This site poses a problem of mixed chemistry. A strand of the target offers backbone groups for hydrogen bonding, with small alanines, aromatic rings and charged side chains close by. A binder has to cover the nonpolar surface without leaving polar groups stranded. The target is an NlpC/P60 domain-containing protein from Comamonadaceae, and the binder is a nanobody. All structures and binding outcomes here come from computer prediction, not from measurement at the bench.

Target sequence: MKPIDFPTPNPRGWAGLASALGLALLLQGCGTTKPPTSQARPVAQRSEQAVERGRDVALYAMSLLDQGYRWGGRGPATGFDCSGLVVHVFREAAGLDLNGNAAALSRQSRPVQAGALQAGDLLFFNTLGQPNSHVGVYVGQGKFVHAANERSGVRMDRLSDRYYAARFEGAKTMLD

Starting nanobody: EVQLVESGGGLVQAGGSLRLSCVASGITISGNSLAWYRQPPGNERDWVATINEVGTHYADSVKGRFTVSRDNAKNTLYLQMNSLEPEDTATYYCWDWYSDIWGQGTLVTVSS

Structure prediction before any mutation:
């Protein structure tokens, strides 16, 4: 298996998360701890509707295999990048309008409890050396679909492959 | 509330060893996906090591020298750093995937 080459996209590095608080020094009462980024409980069980929508998402994602990759790409006509594929799939298959890069998608989704992974869940990876820098759609049986890179485009890979297993951070869901 | 507190940083000569600790409160770390990241002076935060459901994983630059582990009874994540090099100088952070919470960091300085 060859390592996936990923572009280095990042105008939104870790520096962006820290900077907003420094500009608000004028207010008394500032200086409380920053609110937690996420307080959602991990999903352990899914409704029948969430299972069905997850299957629809997975089937649609698989229908896009072999589509081209393009940095910033958001559709079949232009090609996809990793988050663009997810945004497109969820709009078309689940009627959800998502936006942003992989890190933004991670913040918009709920963690899935270990062992509760199902089709339609999002898998997050640190393939660019930063948290949540890559995302794919779980399609069942240990496999996921993602827009990998310019050379291979939209492809299916196994979560158990050494490269992806080592870089896997966790799963999240957009479905109730 | 969830907190992660790193400790064990300090000044060490090249070739030396340090053991970093990250004590968690407000969550149980058993079975969770946890990671060490580091931020060298003037640079972006870089991944160092992960312990998750599959096992332990390392960035190429630290493989064979660093070991991540956890002690579930103490709710603590560890990073054993051996054969330290000046390039390992950084602030080291622990991160919990589940809560998306970072520690405040502990500074490691490796002198020539």
């Amino acid at each position: 298996m060859k390592p996936i080459d990923f572009p280095t996209p990042n105008p939104r590095g870790w520096a962006g998360l820290a900077s907003a608080l420094g500009l608000a020094l004028l207010l008394q009462g500032c200086g409380t701890t920053k609110p937690p980024t996420s307080q959602a409980r991990p999903v352990a069980q899914r409704s029948e509707q969430a299972v069905e929508r997850g299957r629809d998402v997975a089937l649609y994602a698989m229908s896009l295999l072999d589509q081209g990759y393009r940095w910033g790409g958001r559709g079949p006509a232009t090609g996809f990048d990793c988050s663009g594929l997810v945004v497109h799939v969820f709009r078309e298959a689940a009627g959800l309008d998502l936006n942003g890069n992989a890190a933004a998608l991670s913040r918009q989704s709920r963690p899935v409890q270990a062992g509760a992974l199902q089709a339609g869940d999002l898998l997050f990876f640190n393939t660019l050396g930063q948290p949540n820098s890559h995302v794919g759609v779980y399609v069942g049986q240990g496999k996921f679909v993602h827009a990998a890179n310019e050379r291979s485009g939209v492809r299916m890979d196994r979560l158990s492959d050494r490269y992806y297993a080592a870089r896997f951070e966790g799963a999240k869901t957009m479905l109730d | 509330e969830v907190q992660l507190v790193e400790s064990g940083g300090g000044l060490v000569q090249a070739g030396g060893s340090l053991r970093l600790s990250c004590v968690a409160s407000g969550i149980t770390i058993s079975g969770n996906s946890l990671a060490w990241y580091r931020q060298p002076p003037g640079n972006e935060r870089d991944w160092v090591a992960t312990i998750n459901e599959v096992g332990t994983h390392y960035a190429d630059s630290v493989k064979g020298r660093f070991t991540v582990s956890r002690d579930n009874a103490k709710n603590t994540l560890y990073l054993q750093m051996n054969s330290l090099e000046p390039e390992d100088t950084a602030t080291y952070y622990c991160w919990d995937w589940y809560s998306d919470i970072w520690g405040q960091g502990t500074l490691v300085t490796v002198s020539s």

Residues are numbered sequentially along each chain, without an antibody numbering scheme. At the start, the nanobody's binding loops (CDR1, CDR2 and CDR3) meet the target around Ala165 to Lys172, while its framework rests against the loop containing Pro131. Each trial makes one change to the running best, which is initially the starting design.

## Trial 1: D100M

Asp100, in the binder's CDR3, has no consistent contact with the target. Replacing it with methionine is predicted to diminish binding sharply, and the variant has no reliable docked arrangement. The contacts do not explain this, though a short, charged side chain may suit the loop better than a long, nonpolar one. Asp100 stays.

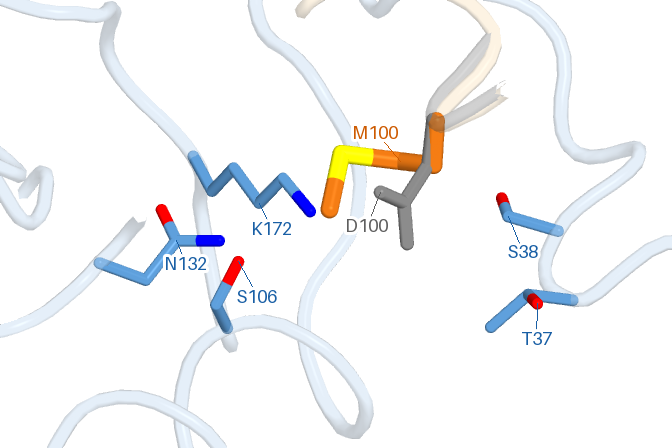
D100M overlaid on the earlier pose near target Ser106, Asn132 and Lys172, with the old side chain gray, the new one orange and target residues blue. Dashes in these pictures mark polar contacts in a single prediction; the text follows the consensus of the predictions, so the two can differ.

## Trial 2: W97F

The binder's Trp97, also in CDR3, lies against target Phe124, Asn132 and the stretch from Glu169 to Lys172. With phenylalanine here, predicted binding is much stronger. Phe97 gives up Asn132, keeps the other contacts and hydrogen bonds through its backbone to Lys172, while binder Glu53 gains contact with target Ala114. The smaller, wholly nonpolar ring probably seats better, letting the backbone approach the strand. W97F enters the running best.

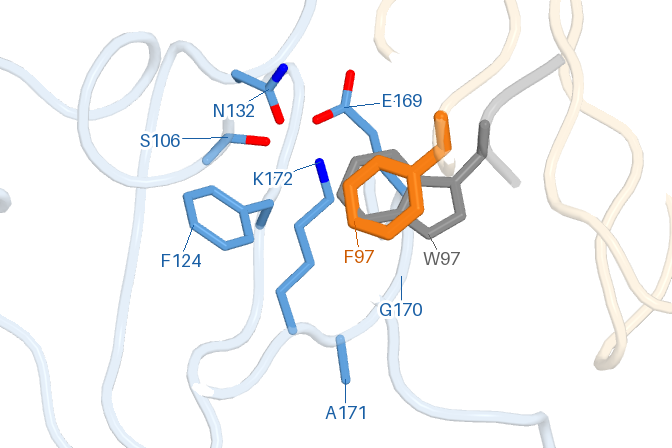
W97F beside target Phe124, Asn132 and Glu169 to Lys172.

## Trial 3: S99N

Ser99 in CDR3 makes no lasting contact with the target. Asparagine in its place is predicted to boost binding. Asn99 forms a hydrogen bond to the backbone of target Ala40. That bond may contribute, but asparagine also accommodates unusual backbone angles, so the benefit could lie in loop shape. S99N is carried forward.

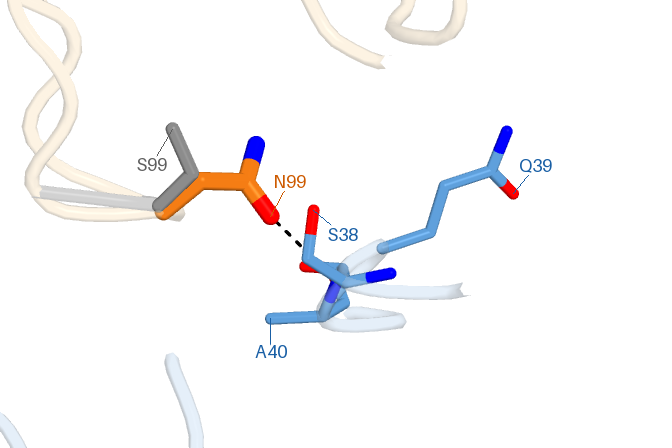
S99N near target Ser38, Gln39 and Ala40, with the old binder overlaid on the new pose.

## Trial 4: N52T

Asn52 in CDR2 only grazes target Phe168 in the running best, although it bonded to that residue's backbone at the start. Threonine is predicted to weaken binding greatly, leaving no dependable model of the complex. Being shorter and branched near the backbone, it may be unable to present a polar group as asparagine does. The change is dropped.

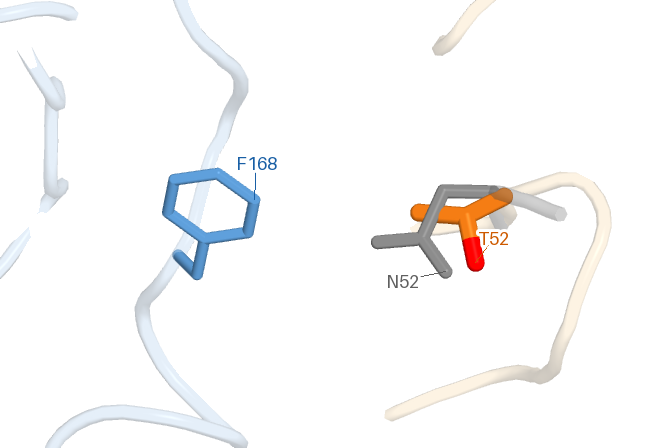
N52T overlaid on the earlier pose, next to target Phe168.

## Trial 5: D100Y

In the current running best, binder Asp100 forms a salt bridge with target Arg107. With tyrosine there, predicted binding is far weaker, and the complex cannot be modelled with confidence. Losing the charge pair is a plausible cause. Yet methionine fared badly before that bridge appeared, so bulk or loop shape may matter too. Asp100 is retained.

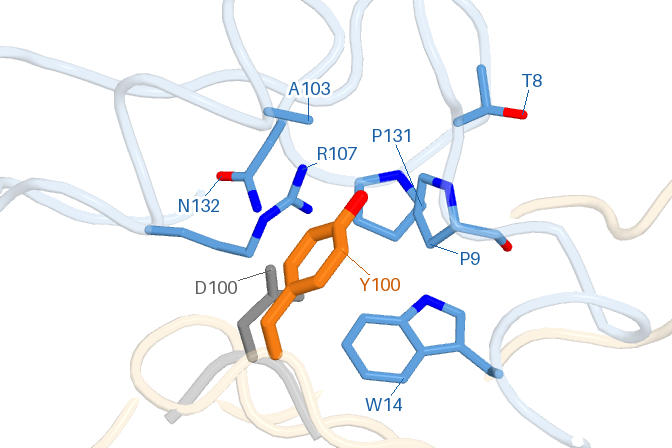
D100Y overlaid on the earlier pose near target Trp14, Ala103, Arg107 and Asn132.

## Trial 6: E53H

Glu53 in CDR2 rests against target Ala114. Exchanging it for histidine is predicted to diminish binding by a large margin. His53 still touches Ala114, and binder Tyr37 gains a hydrogen bond to target Glu169, so the contacts offer no explanation. A rigid ring may simply sit poorly here. The running best keeps Glu53.

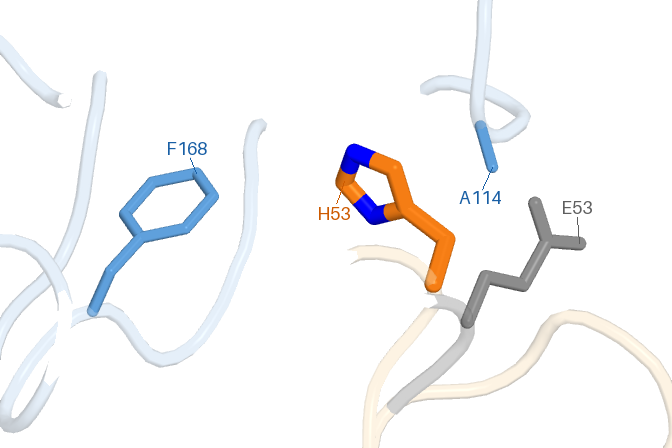
E53H with target Ala114 and Phe168.

## Trial 7: I101R

Ile101 in CDR3 has no regular partner on the target. Changing it to arginine leaves predicted binding about the same. Arg101 finds no partner either, which suggests that this side chain lies outside the working interface, even though its neighbor forms a salt bridge. The change is not kept.

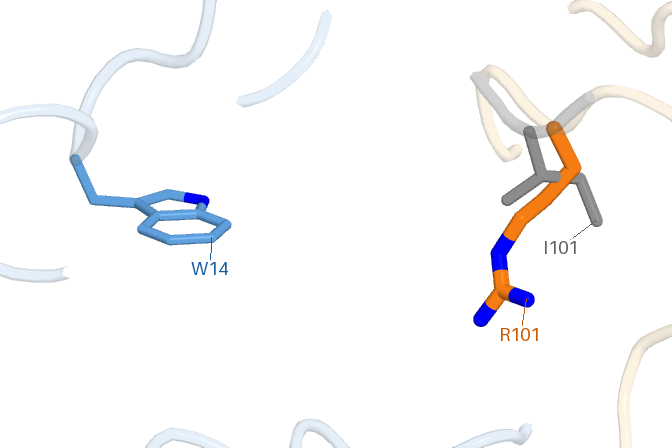
I101R near target Trp14.

## Trial 8: D100L

Leucine now replaces binder Asp100, the partner of target Arg107. The change is predicted to weaken binding severely, and no trustworthy pose emerges. Leucine branches at the same carbon as aspartate, so a similar outline appears insufficient. Methionine, tyrosine and leucine are all larger and uncharged, pointing to a preference for a compact acid without separating size from charge. Asp100 remains.

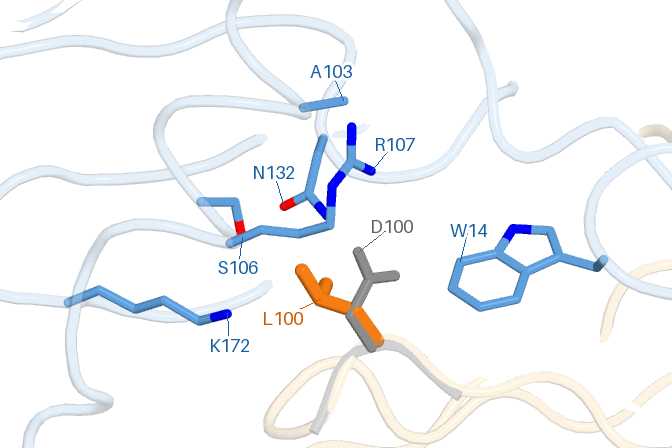
D100L overlaid on the earlier pose near target Ser106, Arg107, Asn132 and Lys172.

## Trial 9: V54L

Val54 in CDR2 touched target Ala165 at the start but has no stable contact in the running best. Leucine is predicted to strengthen binding. Leu54 nestles against target Leu159, Ala165 and Phe168. Its additional carbon probably brings it within reach of this hydrophobic patch, shielding nonpolar surface from water. V54L joins W97F and S99N in the running best.

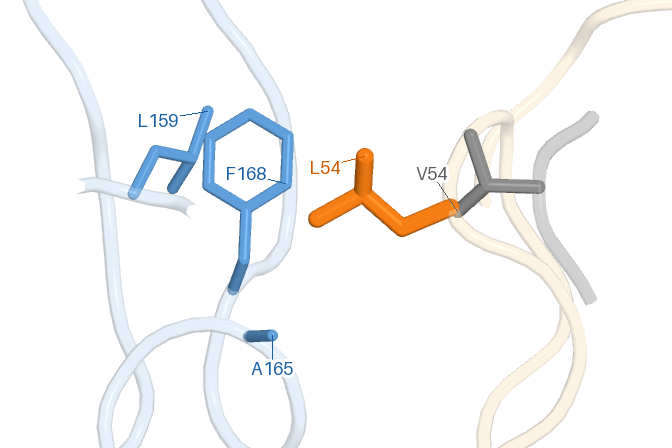
V54L with target Leu159, Ala165 and Phe168.

## Trial 10: N99G

The binder's Asn99 hydrogen bonds to the backbone of target Ala40. With glycine instead, predicted binding is essentially unchanged. Gly99 has no persistent target contact, so that bond appears dispensable. Glycine and asparagine both adopt turn conformations that are harder for serine, which would fit a role in shaping the loop. Asn99 stays.

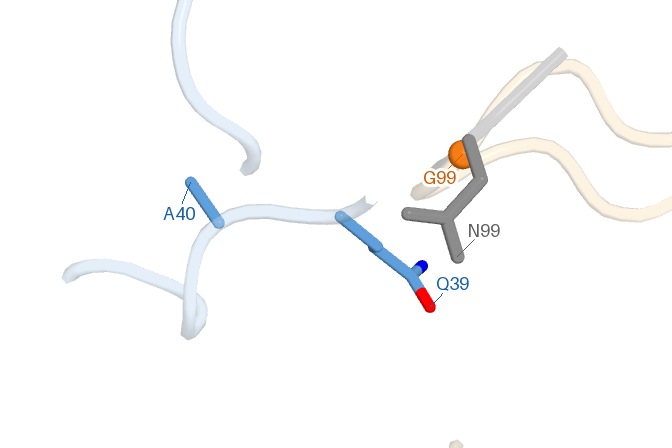
N99G near target Gln39 and Ala40.

## Trial 11: N52K

Binder Asn52 now makes a hydrogen bond to the backbone of target Phe168. Substituting lysine is predicted to diminish binding. Lys52 bonds to the backbones of both Ala165 and Phe168, and binder Tyr37 gains a bond to target Asn126, but Leu54 loses its whole hydrophobic patch. The long side chain probably displaces CDR2, costing more in packing than the new bonds return. The change is discarded.

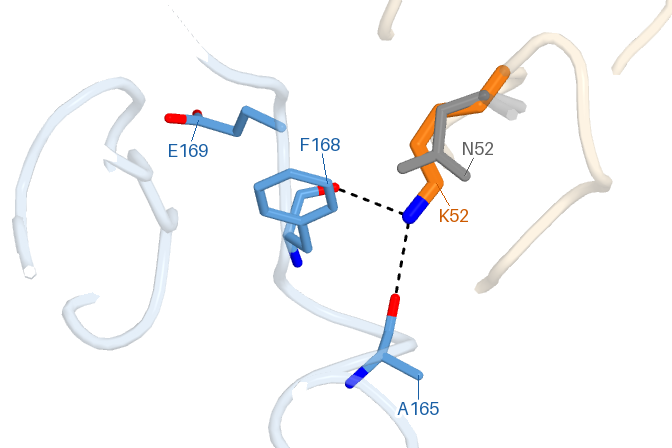
N52K with target Ala165, Phe168 and Glu169.

## Trial 12: T28N

Thr28 in CDR1 makes no sustained contact with the target. Asparagine has no appreciable effect on predicted binding. Asn28 is equally unengaged, so this is probably an exchange of one water-exposed polar group for another. Thr28 is left in place.

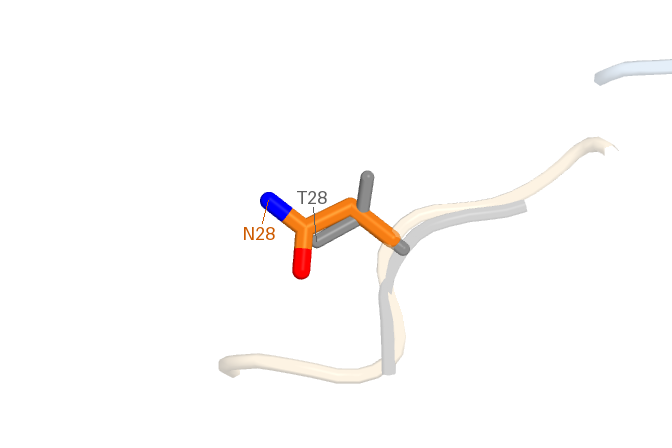
T28N with the old binder overlaid on the new pose and no target residue close enough to draw.

## Trial 13: L54I

The binder's Leu54 covers target Leu159, Ala165 and Phe168. Its isomer isoleucine gives about the same predicted binding. Ile54 keeps Ala165 and Phe168 but loses Leu159. The patch seems to accept either shape, provided the side chain is larger than valine, and reaching Leu159 looks optional. Leu54 is retained.

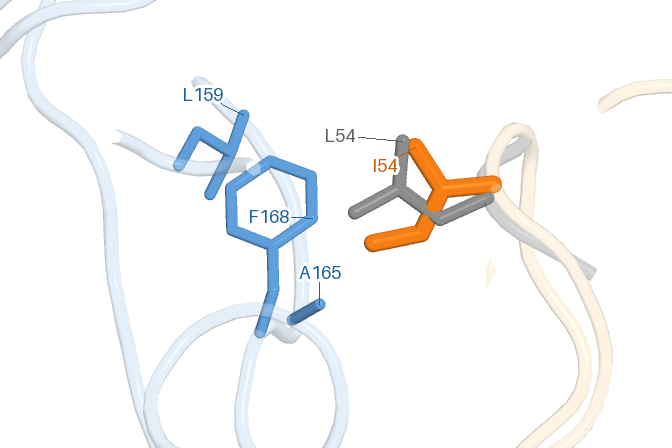
L54I with target Leu159, Ala165 and Phe168.

## Trial 14: I27L

Ile27 in CDR1 just brushes target Gln39. On changing it to leucine, predicted binding holds steady. Leu27 packs against Gln39, the backbone of binder Thr28 bonds to that same residue, and binder Val2 and Ile101 meet target Pro36. These contacts involve a target loop that may be too flexible to reward them. The change is not adopted.

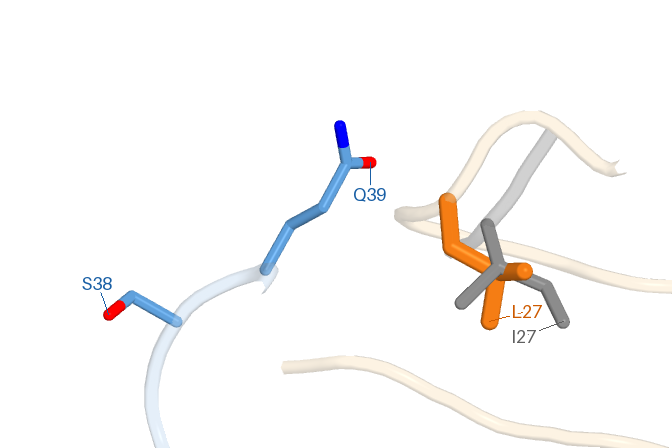
I27L near target Ser38 and Gln39.

## Trial 15: E53S

Binder Glu53 now lies against both Ala114 and Phe168 of the target. Shortening it to serine makes little difference to predicted binding. Ser53 only skims those residues, while binder Val2 gains packing and a backbone hydrogen bond with target Pro36, and binder Tyr37 bonds to target Asn126. Glutamate's charge and length both seem dispensable, although the gains elsewhere could mask a loss. Glu53 stays.

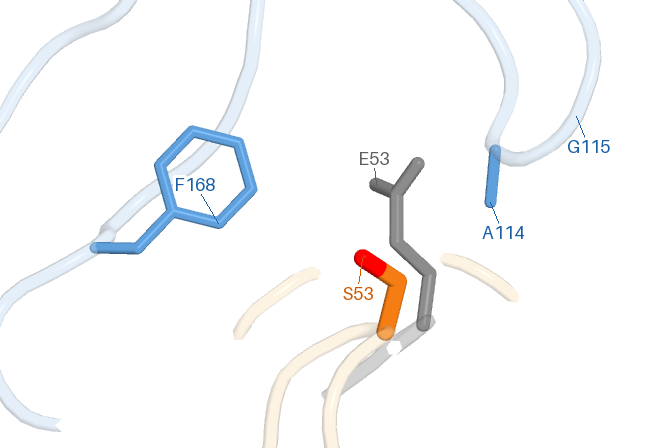
E53S with target Ala114, Gly115 and Phe168.

## Trial 16: F97Y

The binder's Phe97 sits against target Phe124 and Glu169 to Lys172, with a backbone hydrogen bond to Lys172. Tyrosine adds only a hydroxyl, and predicted binding is much weaker. Tyr97 bonds to the backbones of Gly170 and Ala171, and binder Tyr37 bonds to target Asn126. However, the packing on Phe124 and Ala171 is lost, as is the Lys172 bond. Accommodating the hydroxyl probably pulls the ring from its seat. Like tryptophan, tyrosine may be too large or too polar here. Phe97 remains.

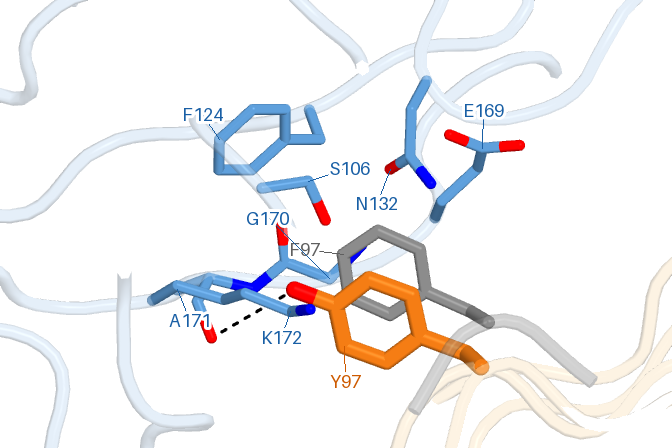
F97Y beside target Phe124 and Glu169 to Lys172.

## Trial 17: S33W

Ser33 in CDR1 hydrogen bonds to the backbone of target Glu169. Tryptophan is predicted to diminish binding drastically, and the binder has no credible placement on the target. The change removes the bonding hydroxyl and puts a large ring where the chains approach closely, so crowding is a likely cause. Ser33 is kept.

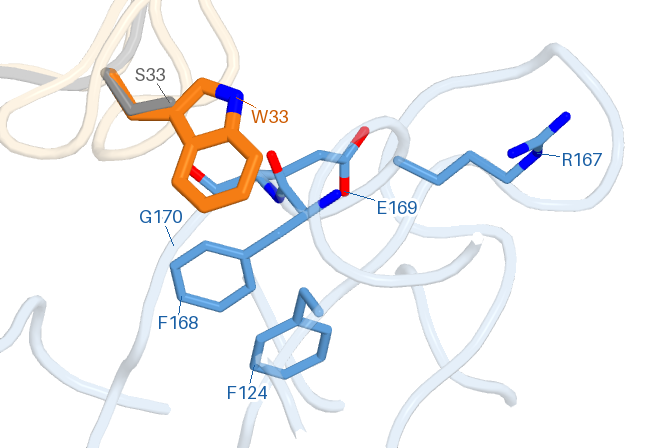
S33W overlaid on the earlier pose near target Phe124 and Arg167 to Gly170.

## Trial 18: E53Q

Glutamine replaces binder Glu53, which contacts target Ala114 and Phe168, with a neutral side chain of similar shape. Predicted binding is comparable. Gln53 keeps both contacts, and binder Tyr37 gains a bond to target Asn126. As with serine, the charge appears unnecessary, so histidine's poor showing more likely reflects its ring. The running best is unchanged.

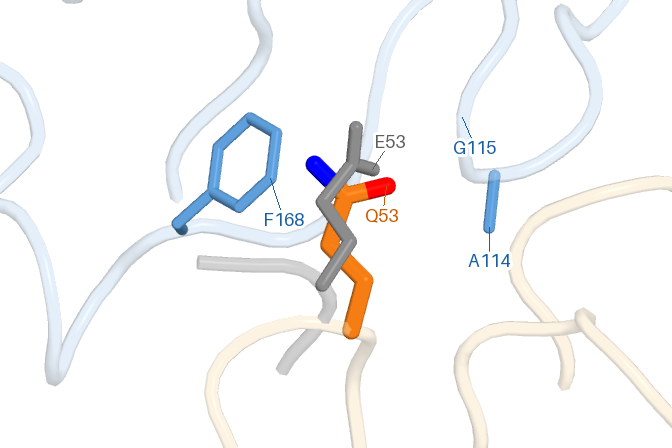
E53Q with target Ala114, Gly115 and Phe168.

## The resulting design

The best design overall carries W97F, S99N and V54L. Its predicted binding is much stronger than that of the starting nanobody, and its interface is modelled with confidence.

Final nanobody: EVQLVESGGGLVQAGGSLRLSCVASGITISGNSLAWYRQPPGNERDWVATINELGTHYADSVKGRFTVSRDNAKNTLYLQMNSLEPEDTATYYCWDFYNDIWGQGTLVTVSS

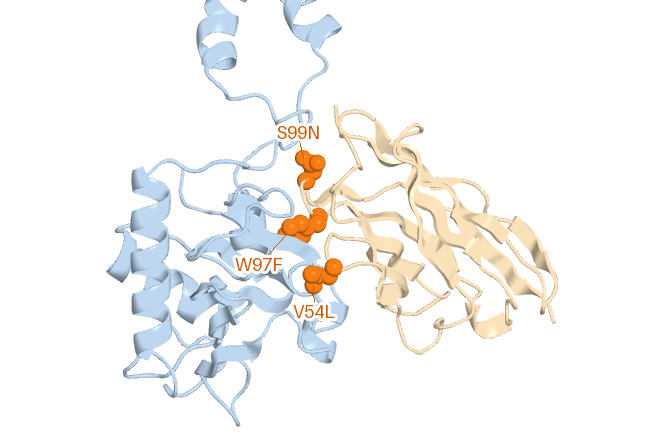
The whole final complex, with the target pale blue, the binder pale orange and the side chains that differ from the start as orange spheres.

## What this target wants from a binder

The predictions favor close nonpolar packing supported by compact polar residues. At binder position 97 they prefer phenylalanine, seated against target Phe124 and Glu169 to Lys172, over tryptophan or tyrosine. Position 54 does best with leucine or isoleucine on target Ala165 and Phe168. Binder Ser33 and Asn52 suit the backbone of target Glu169 and Phe168 respectively, and binder Asp100 complements target Arg107. Asparagine or glycine serves at position 99. The binder's Tyr37, Trp95 and Trp102 also cover target Pro131, though their importance is untested.

There is latitude at binder positions 27, 28 and 101, and position 53 accepts glutamate, glutamine or serine. The predictions argue against histidine at 53, tryptophan at 33, threonine or lysine at 52, and larger uncharged residues at 100. They also disfavor gaining hydrogen bonds at the expense of the hydrophobic packing at positions 54 and 97.